Mutating a minibinder against a DUF2203 family protein

The target, a DUF2203 family protein from a Candidatus Woesearchaeota archaeon, has the sequence: MKKYYSVSEAEAMIPKMKEKMVDLMKLSKAIDLLDSIDIQYDDEYETIKRDVLMNKKFHEFSLRFCKEVEKLLGQGIVLKDIDQGLVNFFSMHAGKEVFLCWKMGEDKIQHWYELDSSYEFKKTVDELKGKKKRI

The starting 86-residue binder has the sequence: KKIRKLLKKLKESADKDNISKIIKVLKELVEELEKQGDSKSKPVVRMLKLLIEFIEILEKTGDSGISSTIKFLVRIIIRILRFFLD

Modelled complex:
Amino acid sequence: MKKYYSVSEAEAMIPKMKEKMVDLMKLSKAIDLLDSIDIQYDDEYETIKRDVLMNKKFHEFSLRFCKEVEKLLGQGIVLKDIDQGLVNFFSMHAGKEVFLCWKMGEDKIQHWYELDSSYEFKKTVDELKGKKKRI
Amino acid sequence: KKIRKLLKKLKESADKDNISKIIKVLKELVEELEKQGDSKSKPVVRMLKLLIEFIEILEKTGDSGISSTIKFLVRIIIRILRFFLD
């Protein structure tokens, strides 16, 4: 169920997304710590009770992370890069799907790009506001 | 077991940033787990389907690398599936 955002709709989501991103970044770091403890995926560690408990916590946190990413995607929000805090909102411009770009720490949507382009060639939202149709 | 072989392929594909092979192996994992019908694997199948959808969305763009979100998800899926095999 894909949702498309206008610039103003995406900007209205930013306060909630800031909160969500803090939680997701904390959760990903917790998962990384649990994974570093279990980077030795050999059979010897599977017989240790401590390693079983750490795997249970890893599973719980990983499911929670994935469930949150799935909810965002169902809302038309793509967690493009968890490390850099990059988030894309699905939008529509001139009949084509586009991404509205948001980076953690920004208070406004400032850039966008077409799905057949890339983040490096993102454009300013002034181009969206200056065209009422066709382009 | 066939799933263990698929997990090895998934790790190798991820280490080489081979996104087309990653998608192929993920789809094979979903098929194999659904054939087994184990209710305990339902959350993992959901995670695998999410990752496939996520990669397909990002693959449409011209970005030159695999995002840290994708690499993170692949890594956690491999560990979760190894746990289920025990």

The binder meets the target with its third and fourth helices and the loop between them. Helix 3 lies against the target's Leu63, Cys66, Val69, Glu70 and Leu73. The loop and the start of helix 4 run past target residues 79 to 83 and 113 to 119, and the rest of helix 4 faces Ile31, Asp32, Asp35, Asn55, Phe58, His59 and Phe65. All structures and binding effects here are computed, not measured, and may be mistaken. Each round mutates the current lead, initially the starting binder, and is compared with it.

Round 1. Should the binder carry proline 43 to aspartate and phenylalanine 84 to asparagine, its affinity is predicted to rise. Pro43 touches the target's Leu63; aspartate keeps that contact and hydrogen-bonds to the target's His59. Asn84 gives up the phenylalanine's packing on that histidine. A polar partner may suit His59 better, though the two mutations are not tested apart. Both enter the current lead.

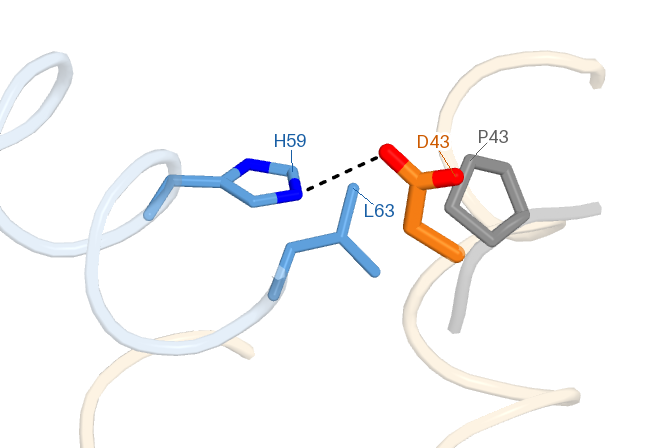
Proline 43 to aspartate beside the target's His59 and Leu63, with the old side chain gray, the new one orange and target residues blue. Dashes in these pictures mark polar contacts in a single prediction; some don't hold up in repeat predictions, and the text doesn't count them.

Round 2. The next variant carries arginine 46 to glutamate, leucine 50 to asparagine, glutamate 53 to leucine and serine 67 to tryptophan. It is predicted to be the weaker binder. Position 46 loses its salt bridge to the target's Glu70 and now shares its charge. Asn50 hydrogen-bonds to Glu70 but abandons the leucine's packing on the target's Cys66 and Val69. Leu53 only grazes the target's Leu73, and Trp67 loses the serine's bond to the backbone of target Lys80. The lead stands.

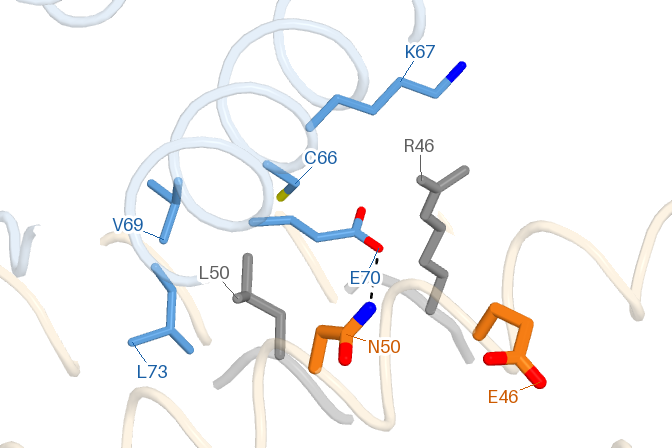
Leucine 50 to asparagine and arginine 46 to glutamate, with the target's Cys66, Lys67, Val69, Glu70 and Leu73.

Round 3. Arginine 46 to phenylalanine, with phenylalanine 83 to asparagine, makes the binder bind better in the model. Arg46 pairs with the target's Glu70 but also sits near its positive Lys67. The neutral ring lies across both and reaches Leu63 and Cys66, so broad packing may be worth more here than a compromised salt bridge. Asn83 keeps the contact with the target's Asn55. The pair shares the credit and is carried forward.

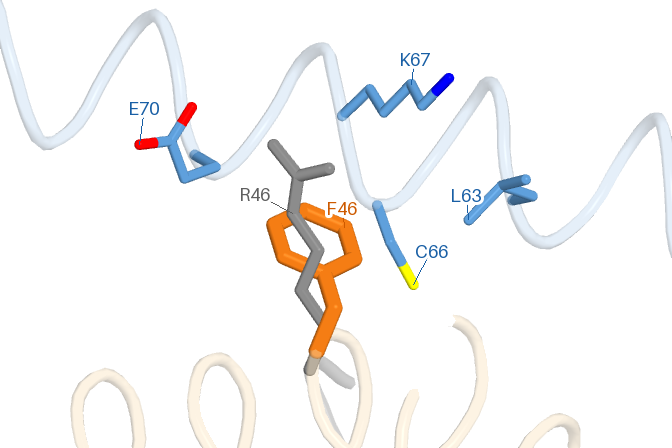
Arginine 46 to phenylalanine, with the target's Leu63, Cys66, Lys67 and Glu70.

Round 4. Threonine 61 to serine, with threonine 69 to glutamate, is predicted to be highly detrimental. Thr61 rests on the target's Phe99, Tyr113 and Leu115, while Thr69 packs on its Leu79 and hydrogen-bonds to the nearby backbone. Neither replacement holds a lasting contact, and the binder's Ser67 and Ser68 lose backbone bonds too. A charge probably fits poorly in the partly nonpolar space around position 69. Neither mutation is kept.

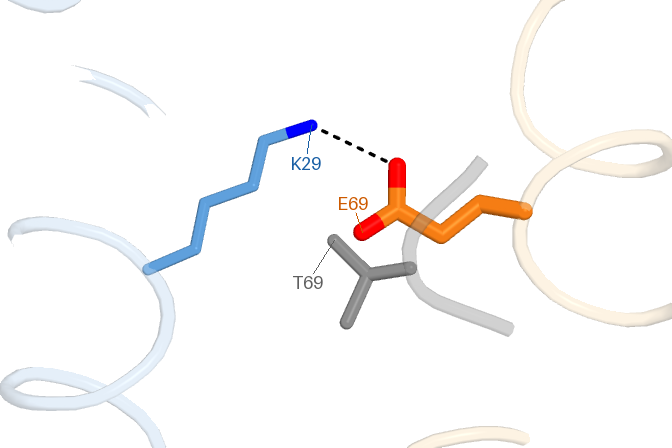
Threonine 69 to glutamate, with the old binder laid onto the new pose and the target's Lys29 drawn.

Round 5. It would seem that isoleucine 66 to aspartate and isoleucine 80 to asparagine leave predicted affinity about where it was. Asn80 still touches the target's Phe58 and exchanges packing on His59 for hydrogen bonds to His59 and Ser62. Asp66 gains only a glancing contact with the target's Asp81, and the binder's Asp63 loses its salt bridge to target Lys80. Gains and losses may cancel, and the lead is unchanged.

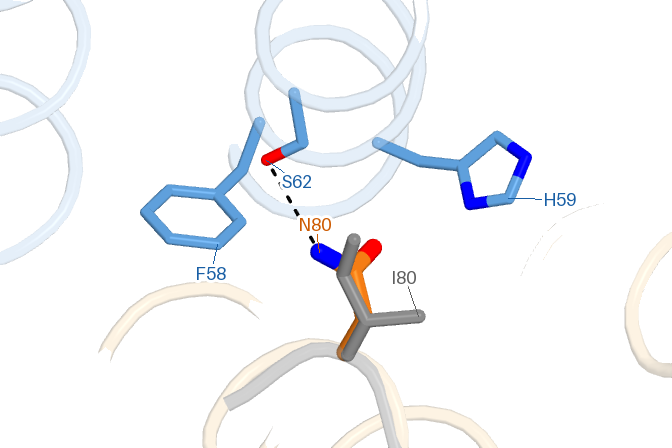
Isoleucine 80 to asparagine, with the target's Phe58, His59 and Ser62.

Round 6. Should the binder carry lysine 60 to methionine, threonine 69 to lysine, arginine 82 to alanine and asparagine 83 to threonine, its predicted affinity falls sharply. Lys69 touches the target's Ile82 but loses the threonine's backbone bonds, and Ser67 and Ser68 again lose bonds beside it. Met60 gains packing on the target's Leu115, and Ala82 and Thr83 reach its Ile48. These gains do not rescue the variant, which is dropped. With round 4, this suggests that position 69 dislikes either charge.

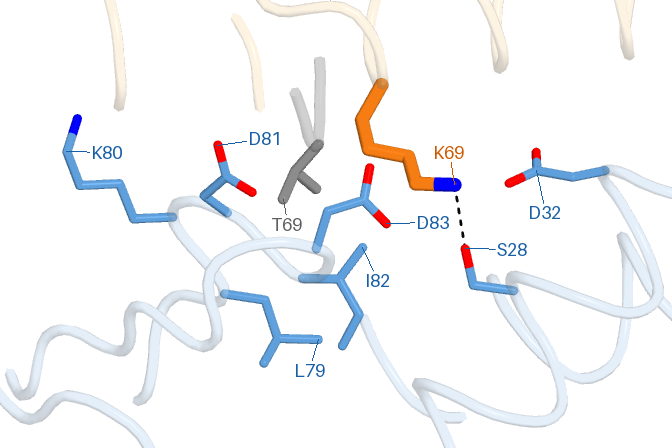
Threonine 69 to lysine, with the target's Ser28, Asp32 and Leu79 through Asp83.

Round 7. This variant combines phenylalanine 46 to alanine, serine 67 to glutamine, phenylalanine 72 to histidine and asparagine 83 to histidine. It is modelled as by far the weaker binder. Ala46 loses all of the ring's contacts. His72 leaves the target's Ser28, Ile31 and Phe65 and bonds instead to its Asp32 and Asp83, while Gln67 and His83 bond to the target's Lys80 and Asn55. The new hydrogen bonds apparently cannot replace the lost aromatic packing, and the lead stays.

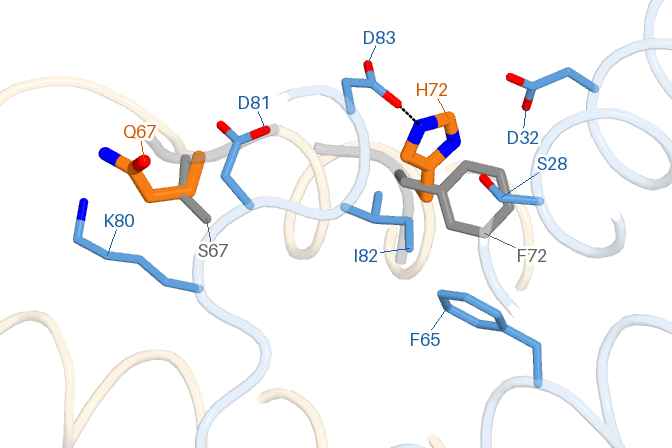
Phenylalanine 72 to histidine and serine 67 to glutamine, with the target's Ser28, Asp32, Phe65 and Lys80 through Asp83.

Round 8. Threonine 69 to methionine, with isoleucine 80 to asparagine, makes little difference to predicted binding. Asn80 behaves as in round 5. Met69 gives up the threonine's backbone bonds, and its neighbours lose some too, but it packs on the target's Phe65, Val69, Leu79 and Ile82. This nonpolar contact may supply the compensation that glutamate and lysine could not. The variant is not adopted.

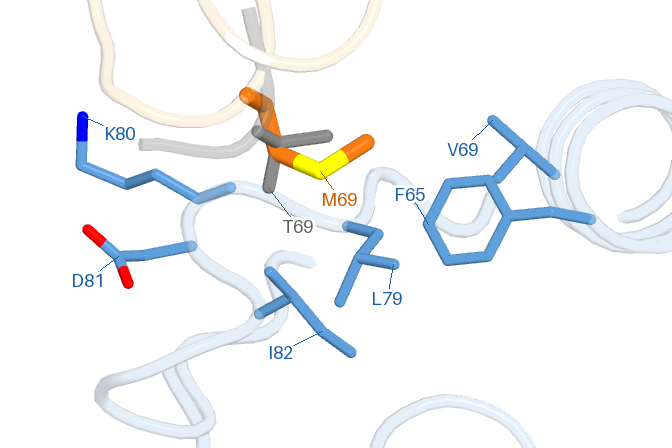
Threonine 69 to methionine, with the target's Phe65, Val69 and Leu79 through Ile82.

Round 9. Isoleucine 57 to tryptophan, serine 68 to asparagine, phenylalanine 72 to tryptophan and leucine 73 to methionine are together predicted to be detrimental. Trp72 keeps the phenylalanine's partners and adds a bond to the target's Asp32. However, Asn68 loses the serine's hydrogen bonds to target residues 81 to 83, Trp57 leaves the target's Leu73, and Met73 leaves its Phe65. The cost may lie in these losses more than in the larger ring at 72. All are discarded.

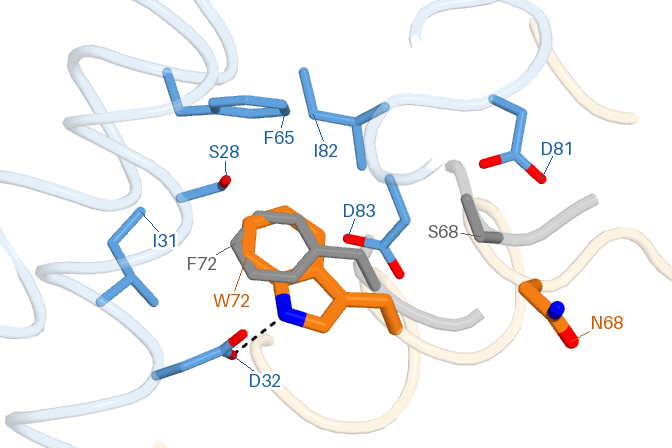
Phenylalanine 72 to tryptophan and serine 68 to asparagine, with the target's Ser28, Ile31, Asp32, Phe65 and Asp81 through Asp83.

Round 10. It would seem that serine 68 to lysine and threonine 69 to methionine leave computed affinity much the same. Lys68 trades the serine's hydrogen bonds for a salt bridge to the target's Asp81, and Met69 packs on the target's Phe65 and Leu79. The original polar network therefore looks replaceable when the new side chains find suitable partners. The lead keeps its serine and threonine.

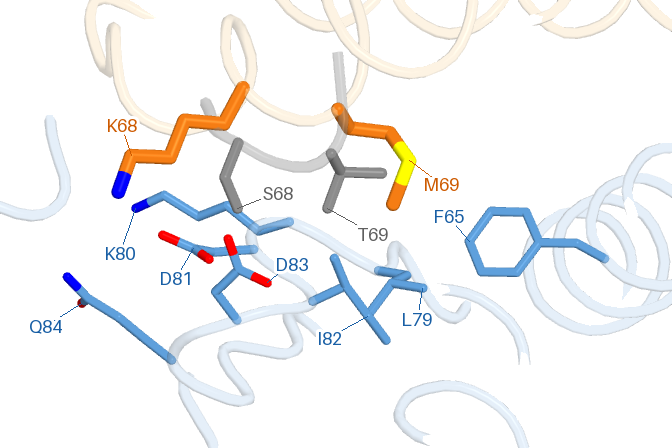
Threonine 69 to methionine and serine 68 to lysine, with the target's Phe65 and Leu79 through Gln84.

Round 11. Should the binder carry aspartate 63 to leucine, phenylalanine 72 to glycine, arginine 82 to lysine and asparagine 83 to methionine, its affinity is expected to drop steeply. Leu63 loses the aspartate's salt bridge to the target's Lys80 and its bond to the backbone of Tyr119. Gly72 loses the ring's packing and may also loosen the helix. Lys82 remains out of contact and Met83 still touches the target's Asn55, so positions 63 and 72 are the likelier causes. The lead is retained.

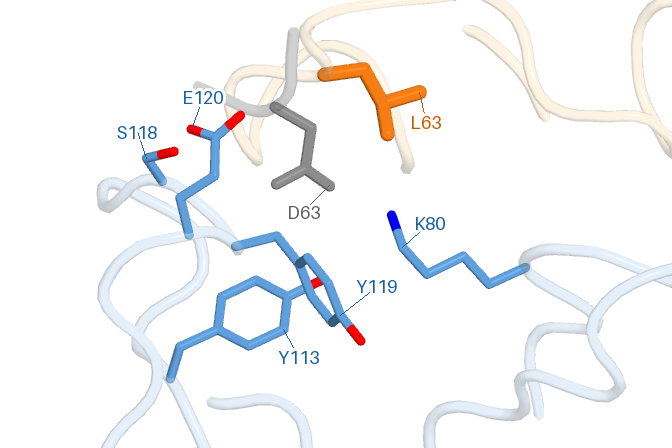
Aspartate 63 to leucine, with the target's Lys80, Tyr113, Ser118, Tyr119 and Glu120.

Round 12. A variant with glutamate 53 to arginine and arginine 82 to asparagine is predicted to be neither clearly stronger nor weaker. Glu53 only brushes the target's Leu73, whereas arginine packs on it and forms a salt bridge to Glu70. Position 82 has no lasting contact either way. The new bridge may bring little because water competes for charged groups. The lead does not change.

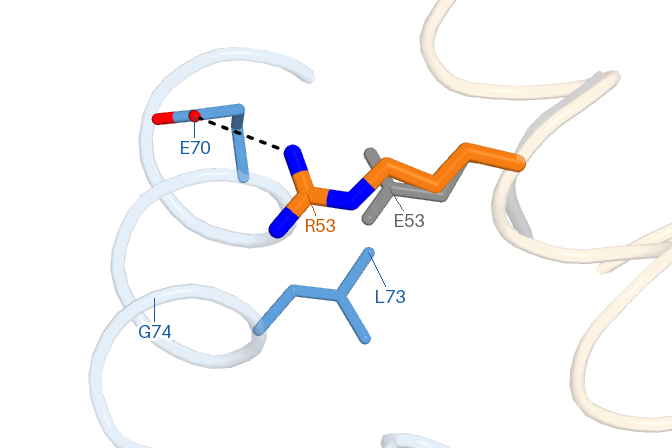
Glutamate 53 to arginine, with the target's Glu70, Leu73 and Gly74.

Round 13. Phenylalanine 46 to leucine, with leucine 58 to phenylalanine, makes the binder bind about the same in the model. Leu46 only skims the target's Cys66, Lys67 and Glu70, while Phe58 turns slight contact with the target's Val78 and Lys80 into firm packing. Either one change offsets the other, or a smaller nonpolar residue suffices at 46. Neither is carried forward.

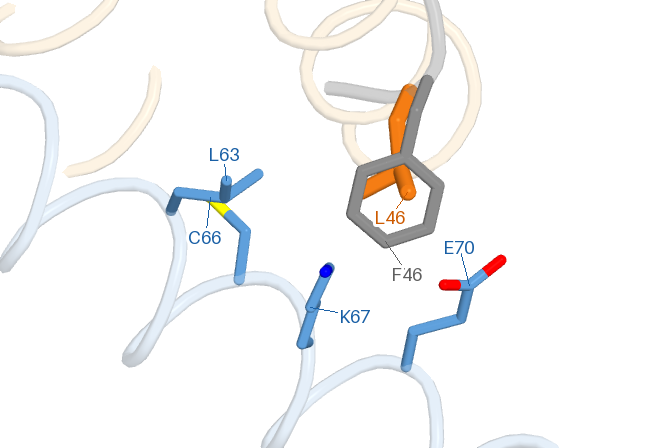
Phenylalanine 46 to leucine, with the target's Leu63, Cys66, Lys67 and Glu70.

Round 14. Aspartate 43 to lysine, with threonine 61 to leucine, is predicted to be detrimental. Lys43 keeps the target's Leu63 but loses the hydrogen bond to His59. Leu61 still packs on the target's Phe99 and Tyr113, yet shifts from Leu115 to Lys80. The binder's Gly62 and Asp63 lose their contacts with target residues 117 to 119, perhaps because the bulkier side chain displaces the loop. The variant is set aside.

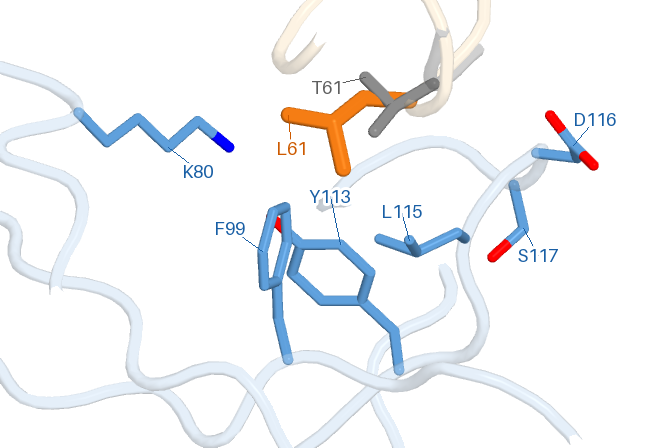
Threonine 61 to leucine, with the target's Lys80, Phe99, Tyr113 and Leu115 through Ser117.

Round 15. It would seem that phenylalanine 46 to histidine and serine 67 to alanine leave predicted affinity lower. His46 hydrogen-bonds to the target's Glu70 but no longer covers Leu63, Cys66 or Lys67, so a polar ring appears a poor substitute. Ala67 lacks a hydroxyl and loses the bond to the backbone of target Lys80. The lead remains.

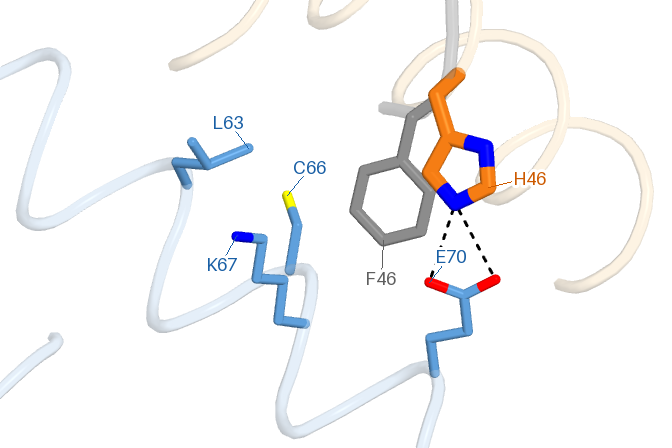
Phenylalanine 46 to histidine, with the target's Leu63, Cys66, Lys67 and Glu70.

Round 16. Should the binder carry phenylalanine 54 to glutamine, serine 67 to threonine, arginine 79 to lysine and isoleucine 80 to asparagine, its predicted affinity rises. Thr67 keeps the backbone bond to the target's Lys80 and adds packing on it. Lys79 preserves the salt bridge to the target's Asp35, and Asn80 again bonds to its His59 and Ser62, although it brought no net gain in earlier combinations. Gln54 loses most of the ring's packing on the target's Val69, Leu73, Val78 and Leu79, so the contacts do not fully explain the result. All four mutations are kept.

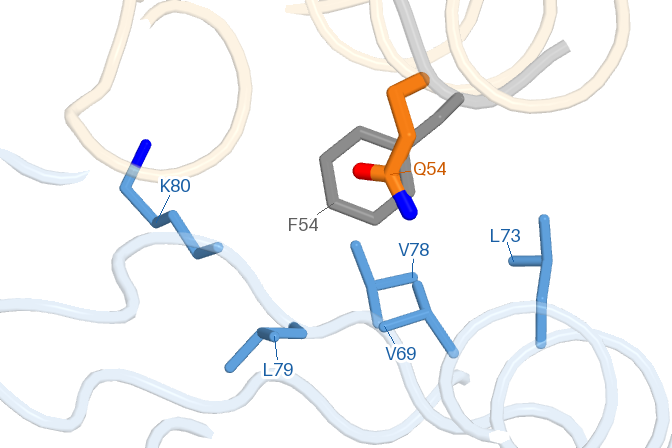
Phenylalanine 54 to glutamine, with the target's Val69, Leu73, Val78, Leu79 and Lys80.

The best design combines the mutations of rounds 1, 3 and 16. It has a confidently modelled interface and is predicted to bind far better than the start. Its sequence is: KKIRKLLKKLKESADKDNISKIIKVLKELVEELEKQGDSKSKDVVFMLKLLIEQIEILEKTGDSGITSTIKFLVRIIIKNLRNNLD

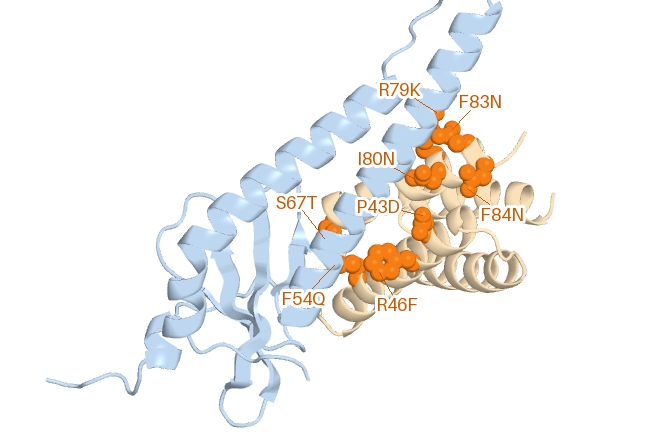
The final complex, with the target pale blue, the binder pale orange and side chains that differ from the start as orange spheres.

The predictions favor nonpolar packing at binder positions 46, 50 and 72, though every inference rests on combined mutations. Phenylalanine at 46 and leucine at 50 cover the target helix around Cys66, and phenylalanine at 72 meets the target's Ile31 and Phe65. Around the target's His59 and Asn55, they favor small polar side chains: aspartate at 43 and asparagine at 80 and 83. A positive residue at 79 pairs with the target's Asp35.

Near the target's Lys80, the predictions favor aspartate at binder position 63 and small hydroxyl-bearing residues at 61 and 67 to 69, with lysine at 68 and methionine at 69 tolerated. They argue against a charge at 69, a polar or very small residue at 46 or 72, and changes that pull the loop away from the target's backbone.